The target was a LytTR family DNA-binding domain-containing protein from Actinomycetota.

Target sequence: MKTTTQIDLTAEETEVTIRARAVSSEVRRIQDALGQIAAGHNPWELIGMRGDRATGLQLGQVMRFHTAGKRVMAQTVDGDWNVRRRIRDLAEALDPHAFVQINRGEIIALRYVQQMDFSVAGTIGITLVDGTRSFVSRRSLRAFKQALGL

Starting minibinder sequence: SREEQDKALEKFLELPAIQALLKAAGSDPSQAHIYAARLKIAAYFAMSGDGLSPEERKKALETIRDALEKLGKFMDKEEFEEAMDEIDKIEAQ

All structures and binding effects described here were computed, and none was measured.

The first variant, A42H/Y44H, ranked far worse than the starting design. Both edits lay in the binder's helix 3, where Y44 had hydrogen-bonded to the backbone of target Q114 and rested against M116 and F118. The shorter H44 stayed against those two residues and met target Q115, but lost the hydrogen bond. H42 reached target L148 and L150, bonding to the L148 backbone, while binder I41 lost target F144. The new contacts apparently did not make up for those lost.

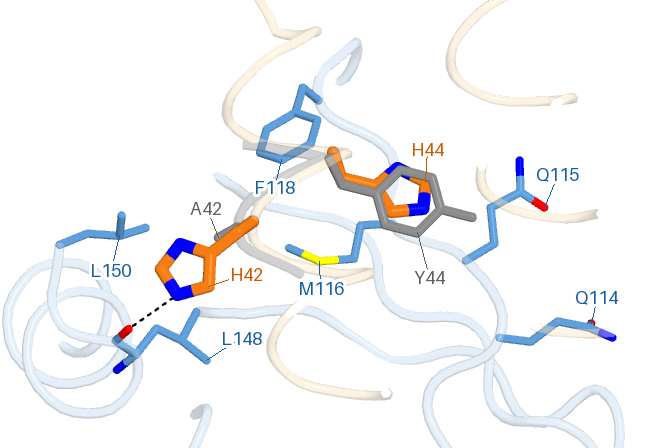
A42H/Y44H near target Q114, M116, F118, L148 and L150, with old side chains in gray, new ones in orange and target residues in blue. Dashes in these pictures mark polar contacts in a single prediction; a bond that most other predictions lack is treated as absent in the text.

S27A/D28L ranked worse than the starting design. These positions, in helix 2 and the following loop, only grazed target R111 before and after the edits, so the contacts did not explain the result. Removing a negative charge near the arginine may have contributed.

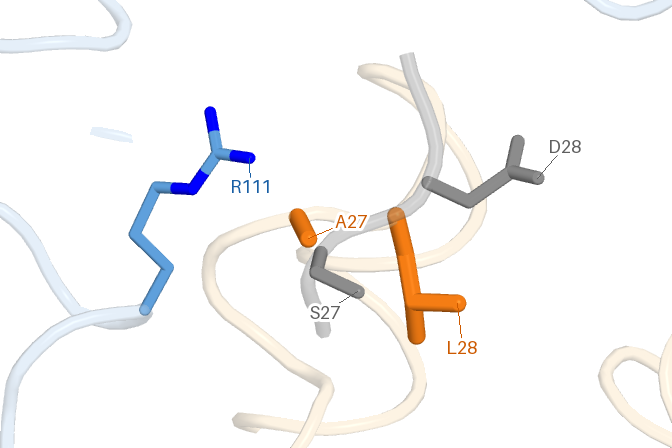
S27A/D28L beside target R111.

Y35F/Y44F ranked far worse and could not be placed reliably on the target. Each edit removed a hydroxyl from helix 3. Binder Y35 had no stable target contact, whereas Y44 bonded to the backbone of target Q114, which a phenylalanine side chain cannot do. That made Y44F the likelier cause, although it was not tested alone.

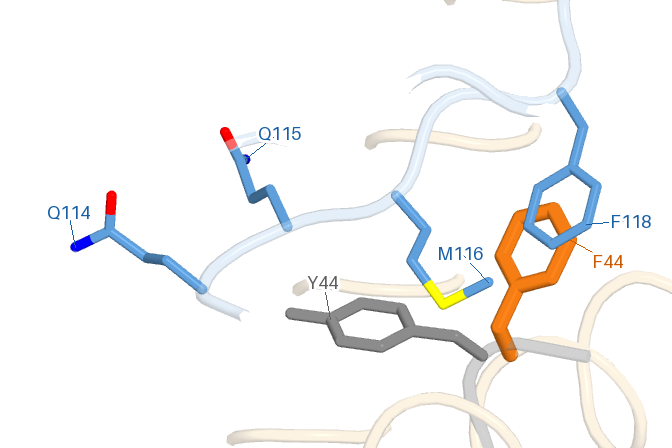
Y44F, overlaid on the earlier design's pose, with target Q114, Q115, M116 and F118.

With I41T/F45K, the design ranked far worse and its binding mode became uncertain. In helix 3, I41 had contacted target L110, V113, M116, F144 and L148, and F45 had contacted M116, F118, I124, F144, K145, L148 and L150. A small polar residue and a charged one were probably poor partners for this largely hydrophobic patch.

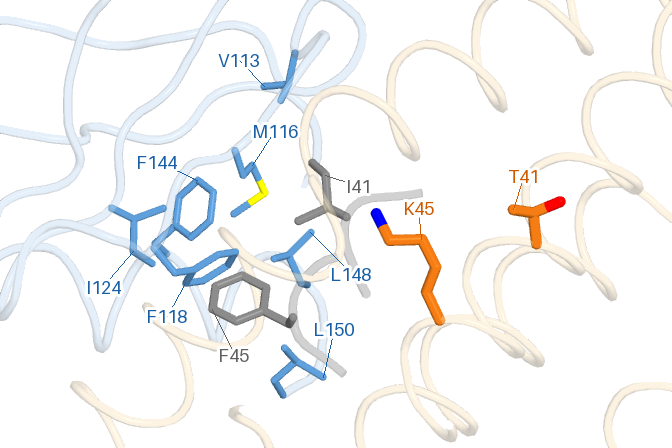
I41T/F45K, overlaid on the earlier design's pose, among target V113, M116, F118, I124, F144, L148 and L150.

F45L/A60D also ranked far worse, with no dependable placement. Leucine kept position 45 hydrophobic but offered less surface than the aromatic ring. In helix 4, A60D put a charge where alanine had lightly brushed target L150. Either edit could have disturbed the nonpolar interface.

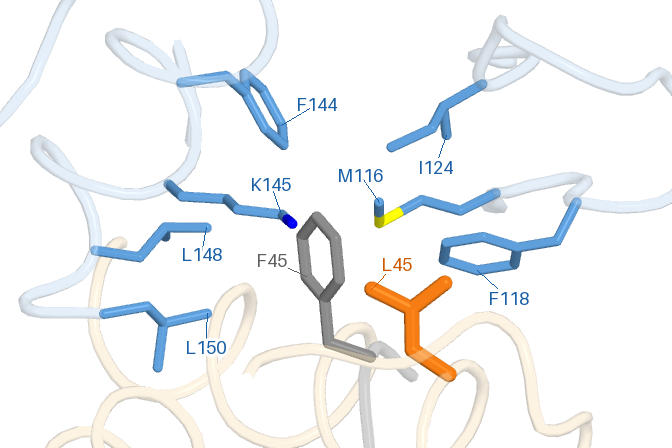
F45L, overlaid on the earlier design's pose, with target M116, F118, I124, F144 and L148.

The variant L52Y/K59M ranked far worse. Position 52, in the loop after helix 3, still lay against target K145, and position 59, in helix 4, still lay against target L150. These unchanged contacts left the drop unexplained.

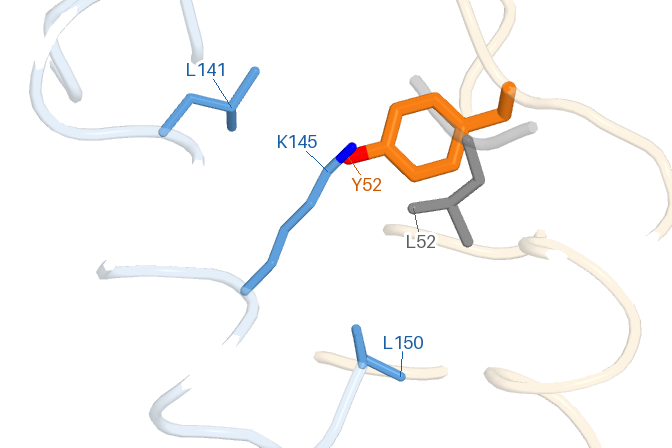
L52Y near target L141, K145 and L150.

R38V/Y44W ranked far worse, and the model found no convincing arrangement for the complex. In helix 3, valine lacked the reach of R38, which had lain against target L148. Tryptophan kept position 44 aromatic, but its bulk and differently placed donor may not have suited the bond that tyrosine made to the backbone of target Q114.

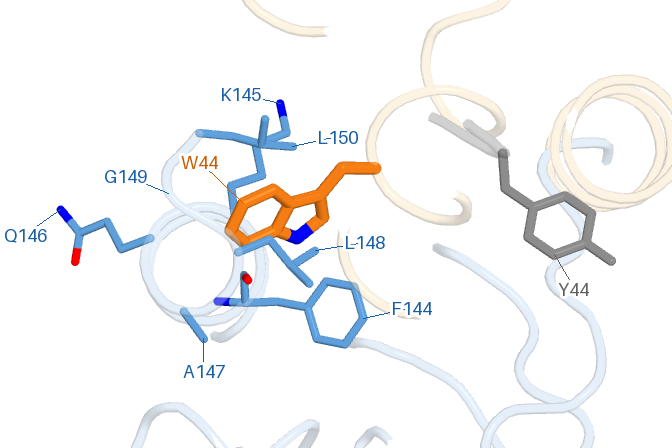
Y44W, overlaid on the earlier design's pose, with target residues F144 to L150.

For H33D/S48V, the design ranked worse. In helix 3, D33 kept the histidine's contact with target R111 and added a salt bridge, while V48, in the following loop, stayed against target F118. Elsewhere, binder R38 gained hydrogen bonds to target H97 and the A147 backbone. However, binder G26 lost its backbone bond to target R111, I34 lost target H97, and I41 lost target F144. The new charge pair may have come at the cost of the surrounding fit.

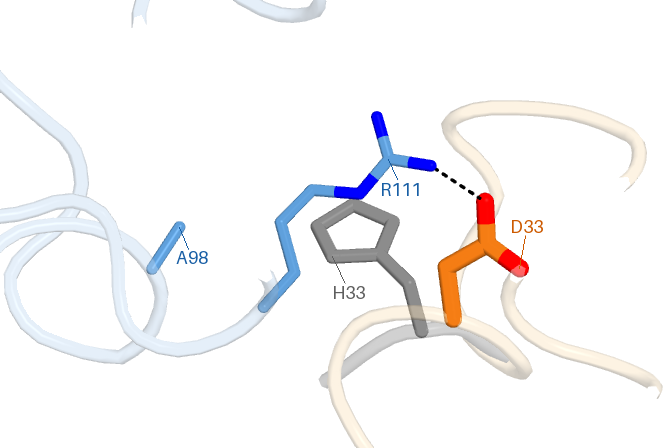
H33D with target A98 and R111.

A37G/Y44V ranked far worse and left the binder's position unresolved. Glycine removed the methyl group that had touched target L110 and could have destabilized helix 3. Valine supplied neither the ring that had covered target M116 and F118 nor a side-chain partner for the Q114 backbone.

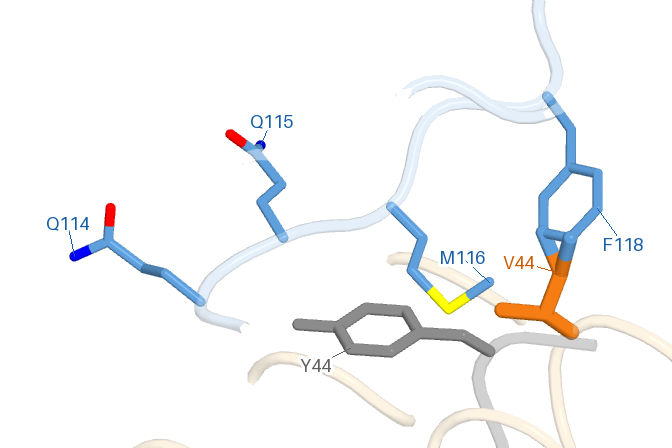
Y44V near target Q114, Q115, M116 and F118.

The pair I34P/K40W ranked far worse, again without a trustworthy complex. Binder I34 had rested on target H97, and K40 had hydrogen-bonded to the backbone of target V113. Proline may have distorted helix 3, and a rigid tryptophan was unlikely to reproduce the bond made by a flexible lysine.

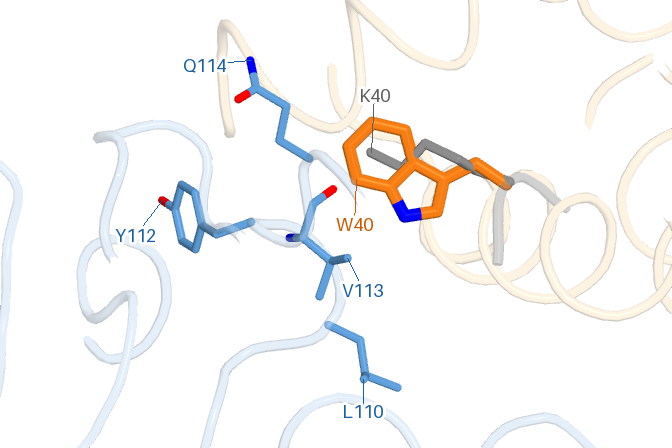
K40W, overlaid on the earlier design's pose, with target L110, Y112, V113 and Q114.

Q31L/A32E ranked far worse, although both edits lay at the margin of the interface, early in helix 3. Position 31 remained only just in reach of target D95, and position 32 formed no lasting target contact. Binder K59 lost target L150, while binder D28 and A37 gained contacts with target R111 and binder R38 bonded to the target A147 backbone. These mixed shifts did not account for so large a drop.

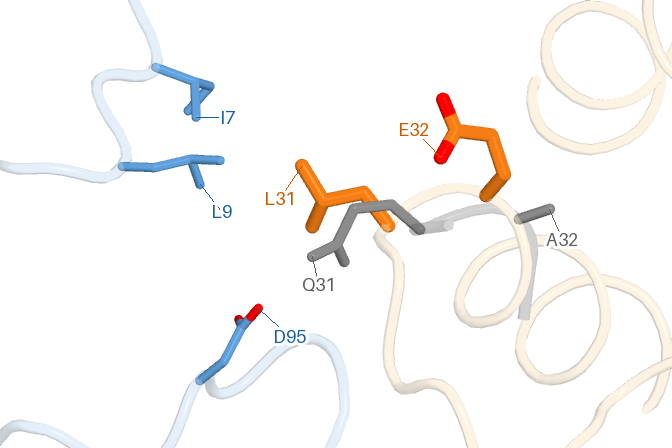
Q31L/A32E with target I7, L9 and D95.

G26N/P29D ranked better than the starting design and became the best design so far. In helix 2, G26 had bonded to target R111 through its own backbone. N26 kept that bond and added one to the arginine's backbone, a role well suited to an amide side chain. In the adjoining loop, neither P29 nor D29 held a target contact. The added bond plausibly explained the gain, although an effect of D29 on the loop or local charge could not be excluded.

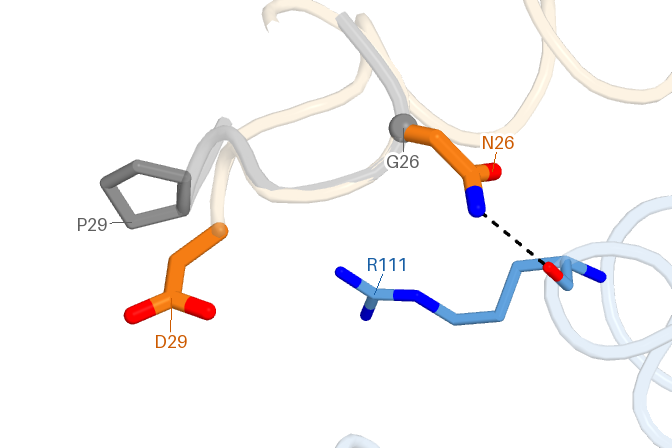
G26N/P29D beside target R111.

Built on that design, D28N/K59L ranked about the same and was not retained. The loop backbone at position 28 bonded to target R111 with either side chain. L59 made only slight contact with target L150, against which lysine had rested. Unless the edits offset each other, neither original charge appeared essential.

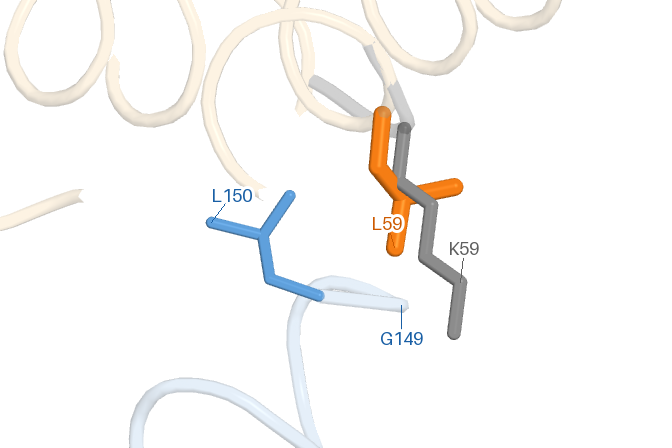
K59L near target G149 and L150.

I34F/F45Y ranked far worse than the best design so far and gave no reliable binding mode. Both edits enlarged side chains in helix 3. Phenylalanine may have crowded target H97 and A98, which I34 now contacted, and tyrosine brought a hydroxyl to the hydrophobic patch around target M116, I124 and F144. Their effects could not be separated.

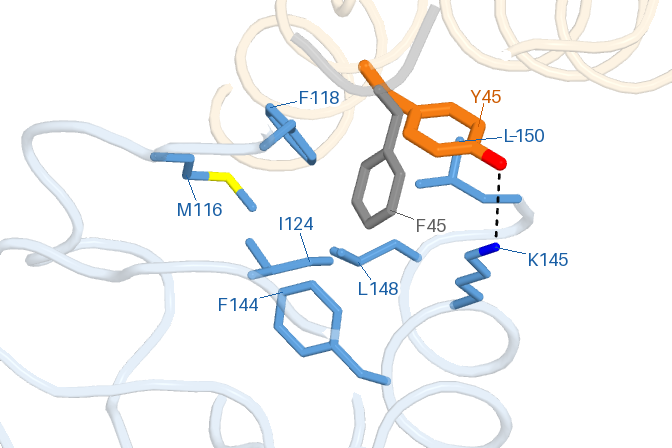
F45Y among target M116, F118, I124, F144, K145, L148 and L150.

With D29F/K59E, the design ranked far worse. F29 found no consistent partner on the target, and E59 only skimmed target L150. Binder N26 also lost its bond to the backbone of target R111. Since K59L had loosened the L150 contact with little effect, the lost bond or the new negative charge at 59 seemed a likelier cause.

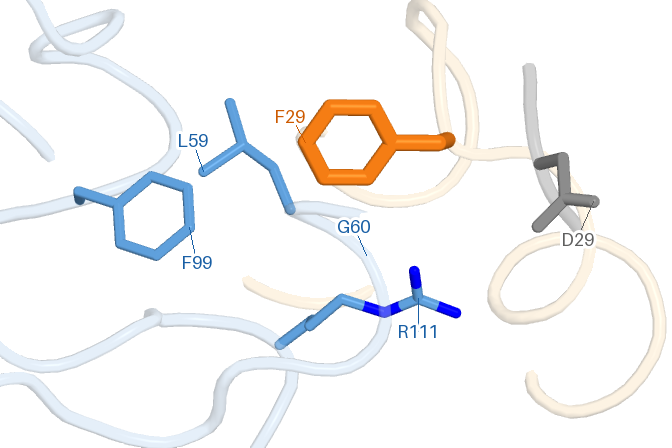
D29F with target L59, G60, F99 and R111.

G51R/T63I ranked better and joined G26N/P29D in the best design so far. In the loop after helix 3, G51 had by then only a faint contact with target K145. R51 lay along target F118 and hydrogen-bonded to the backbones of F118, V120 and T123, consistent with arginine's long reach and ability to donate to several carbonyls. In helix 4, T63 had been barely in range of target L148, G149 and L150, whereas the larger, nonpolar I63 settled against G149 and L150. Both edits added contacts, so either or both could have produced the gain.

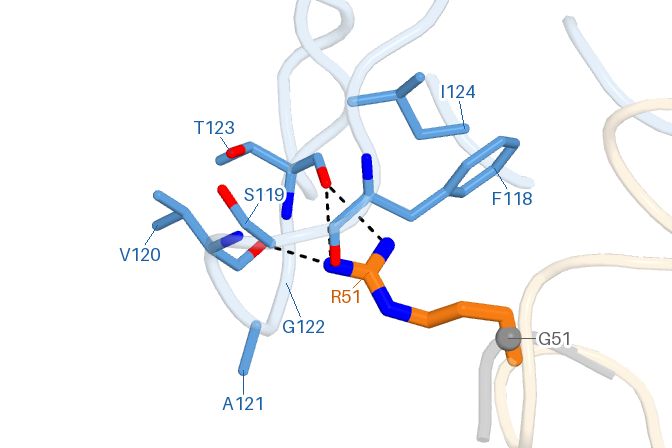
G51R beside target residues F118 to I124.

S30D/L52Y ranked worse than this new best design. Loop position 30 stayed clear of the target. L52 had lightly touched target K145 and L150, and Y52 lay against target F118 instead. Binder Y44 gained target Q115, but I34 lost target A98 and F45 lost target L148. The bulkier ring may have shifted the neighboring interface, and both variants containing L52Y had ranked lower.

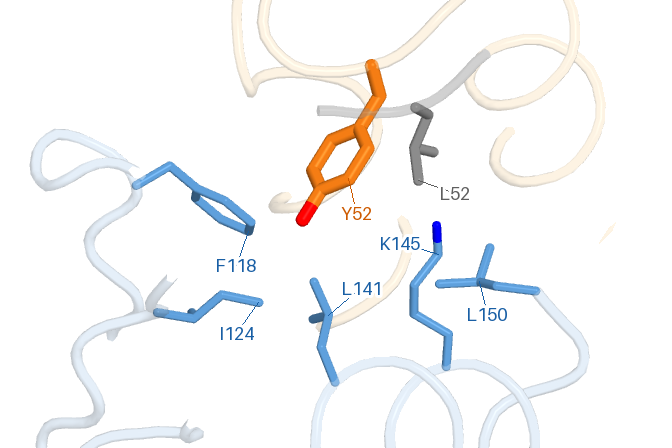
L52Y with target F118, I124, L141, K145 and L150.

A37P/F45L ranked worse. In helix 3, P37 kept the contact with target L110 and added R111. L45 retained target M116, F118 and F144 but lost I124, K145, L148 and L150, suggesting that leucine underfilled the site. Binder N26 lost its bond to the target R111 backbone and D28 also lost its bond to that residue. New contacts from binder A25 to target R111, and from binder R51 and L52 to target K145, apparently did not compensate. Proline may also have strained the helix.

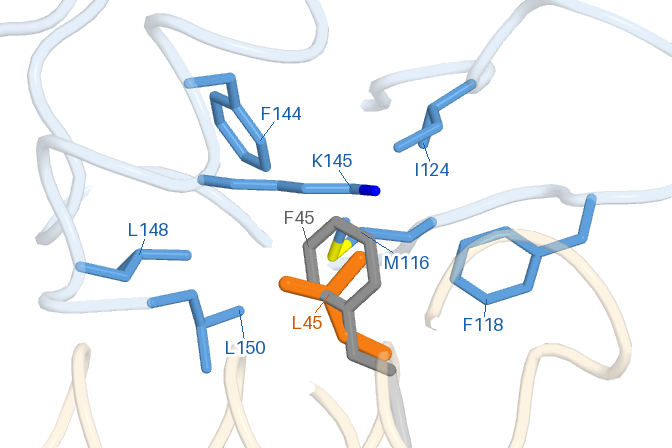
F45L among target M116, F118, I124, F144, K145, L148 and L150.

The best design overall carried G26N/P29D/G51R/T63I. It ranked far better than the starting design, and its interface was predicted with confidence.

Final sequence: SREEQDKALEKFLELPAIQALLKAANSDDSQAHIYAARLKIAAYFAMSGDRLSPEERKKALEIIRDALEKLGKFMDKEEFEEAMDEIDKIEAQ

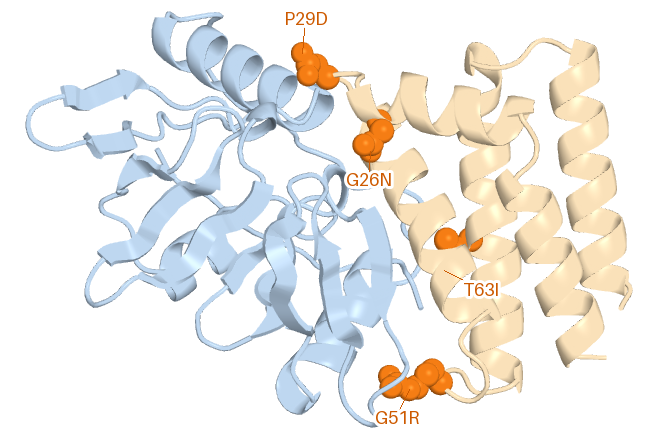
The final complex, with the target in pale blue, the binder in pale orange and side chains that differ from the start as orange spheres.

The predictions favored a binder whose helix 3 covered the target's hydrophobic patch of L110, V113, M116, F118, I124, F144, L148 and L150. This called for a branched nonpolar residue at binder position 41, phenylalanine at 45 and tyrosine at 44, which combined ring contact with a hydrogen bond to the backbone of target Q114. Binder I34, A37 and K40 supported this core. At the edges, the predictions favored side chains that bonded to the target's backbone, namely asparagine at 26 for R111 and arginine at 51 for the F118–T123 loop, along with isoleucine at 63 against target G149 and L150. Binder E56 kept its salt bridge with target K145.

The predictions disfavored variants that replaced binder I41, Y44 or F45, put proline or glycine into helix 3, or placed tyrosine at 52 or an acidic residue at 59 or 60. Because every variant carried two edits, these preferences for individual positions remained inferences.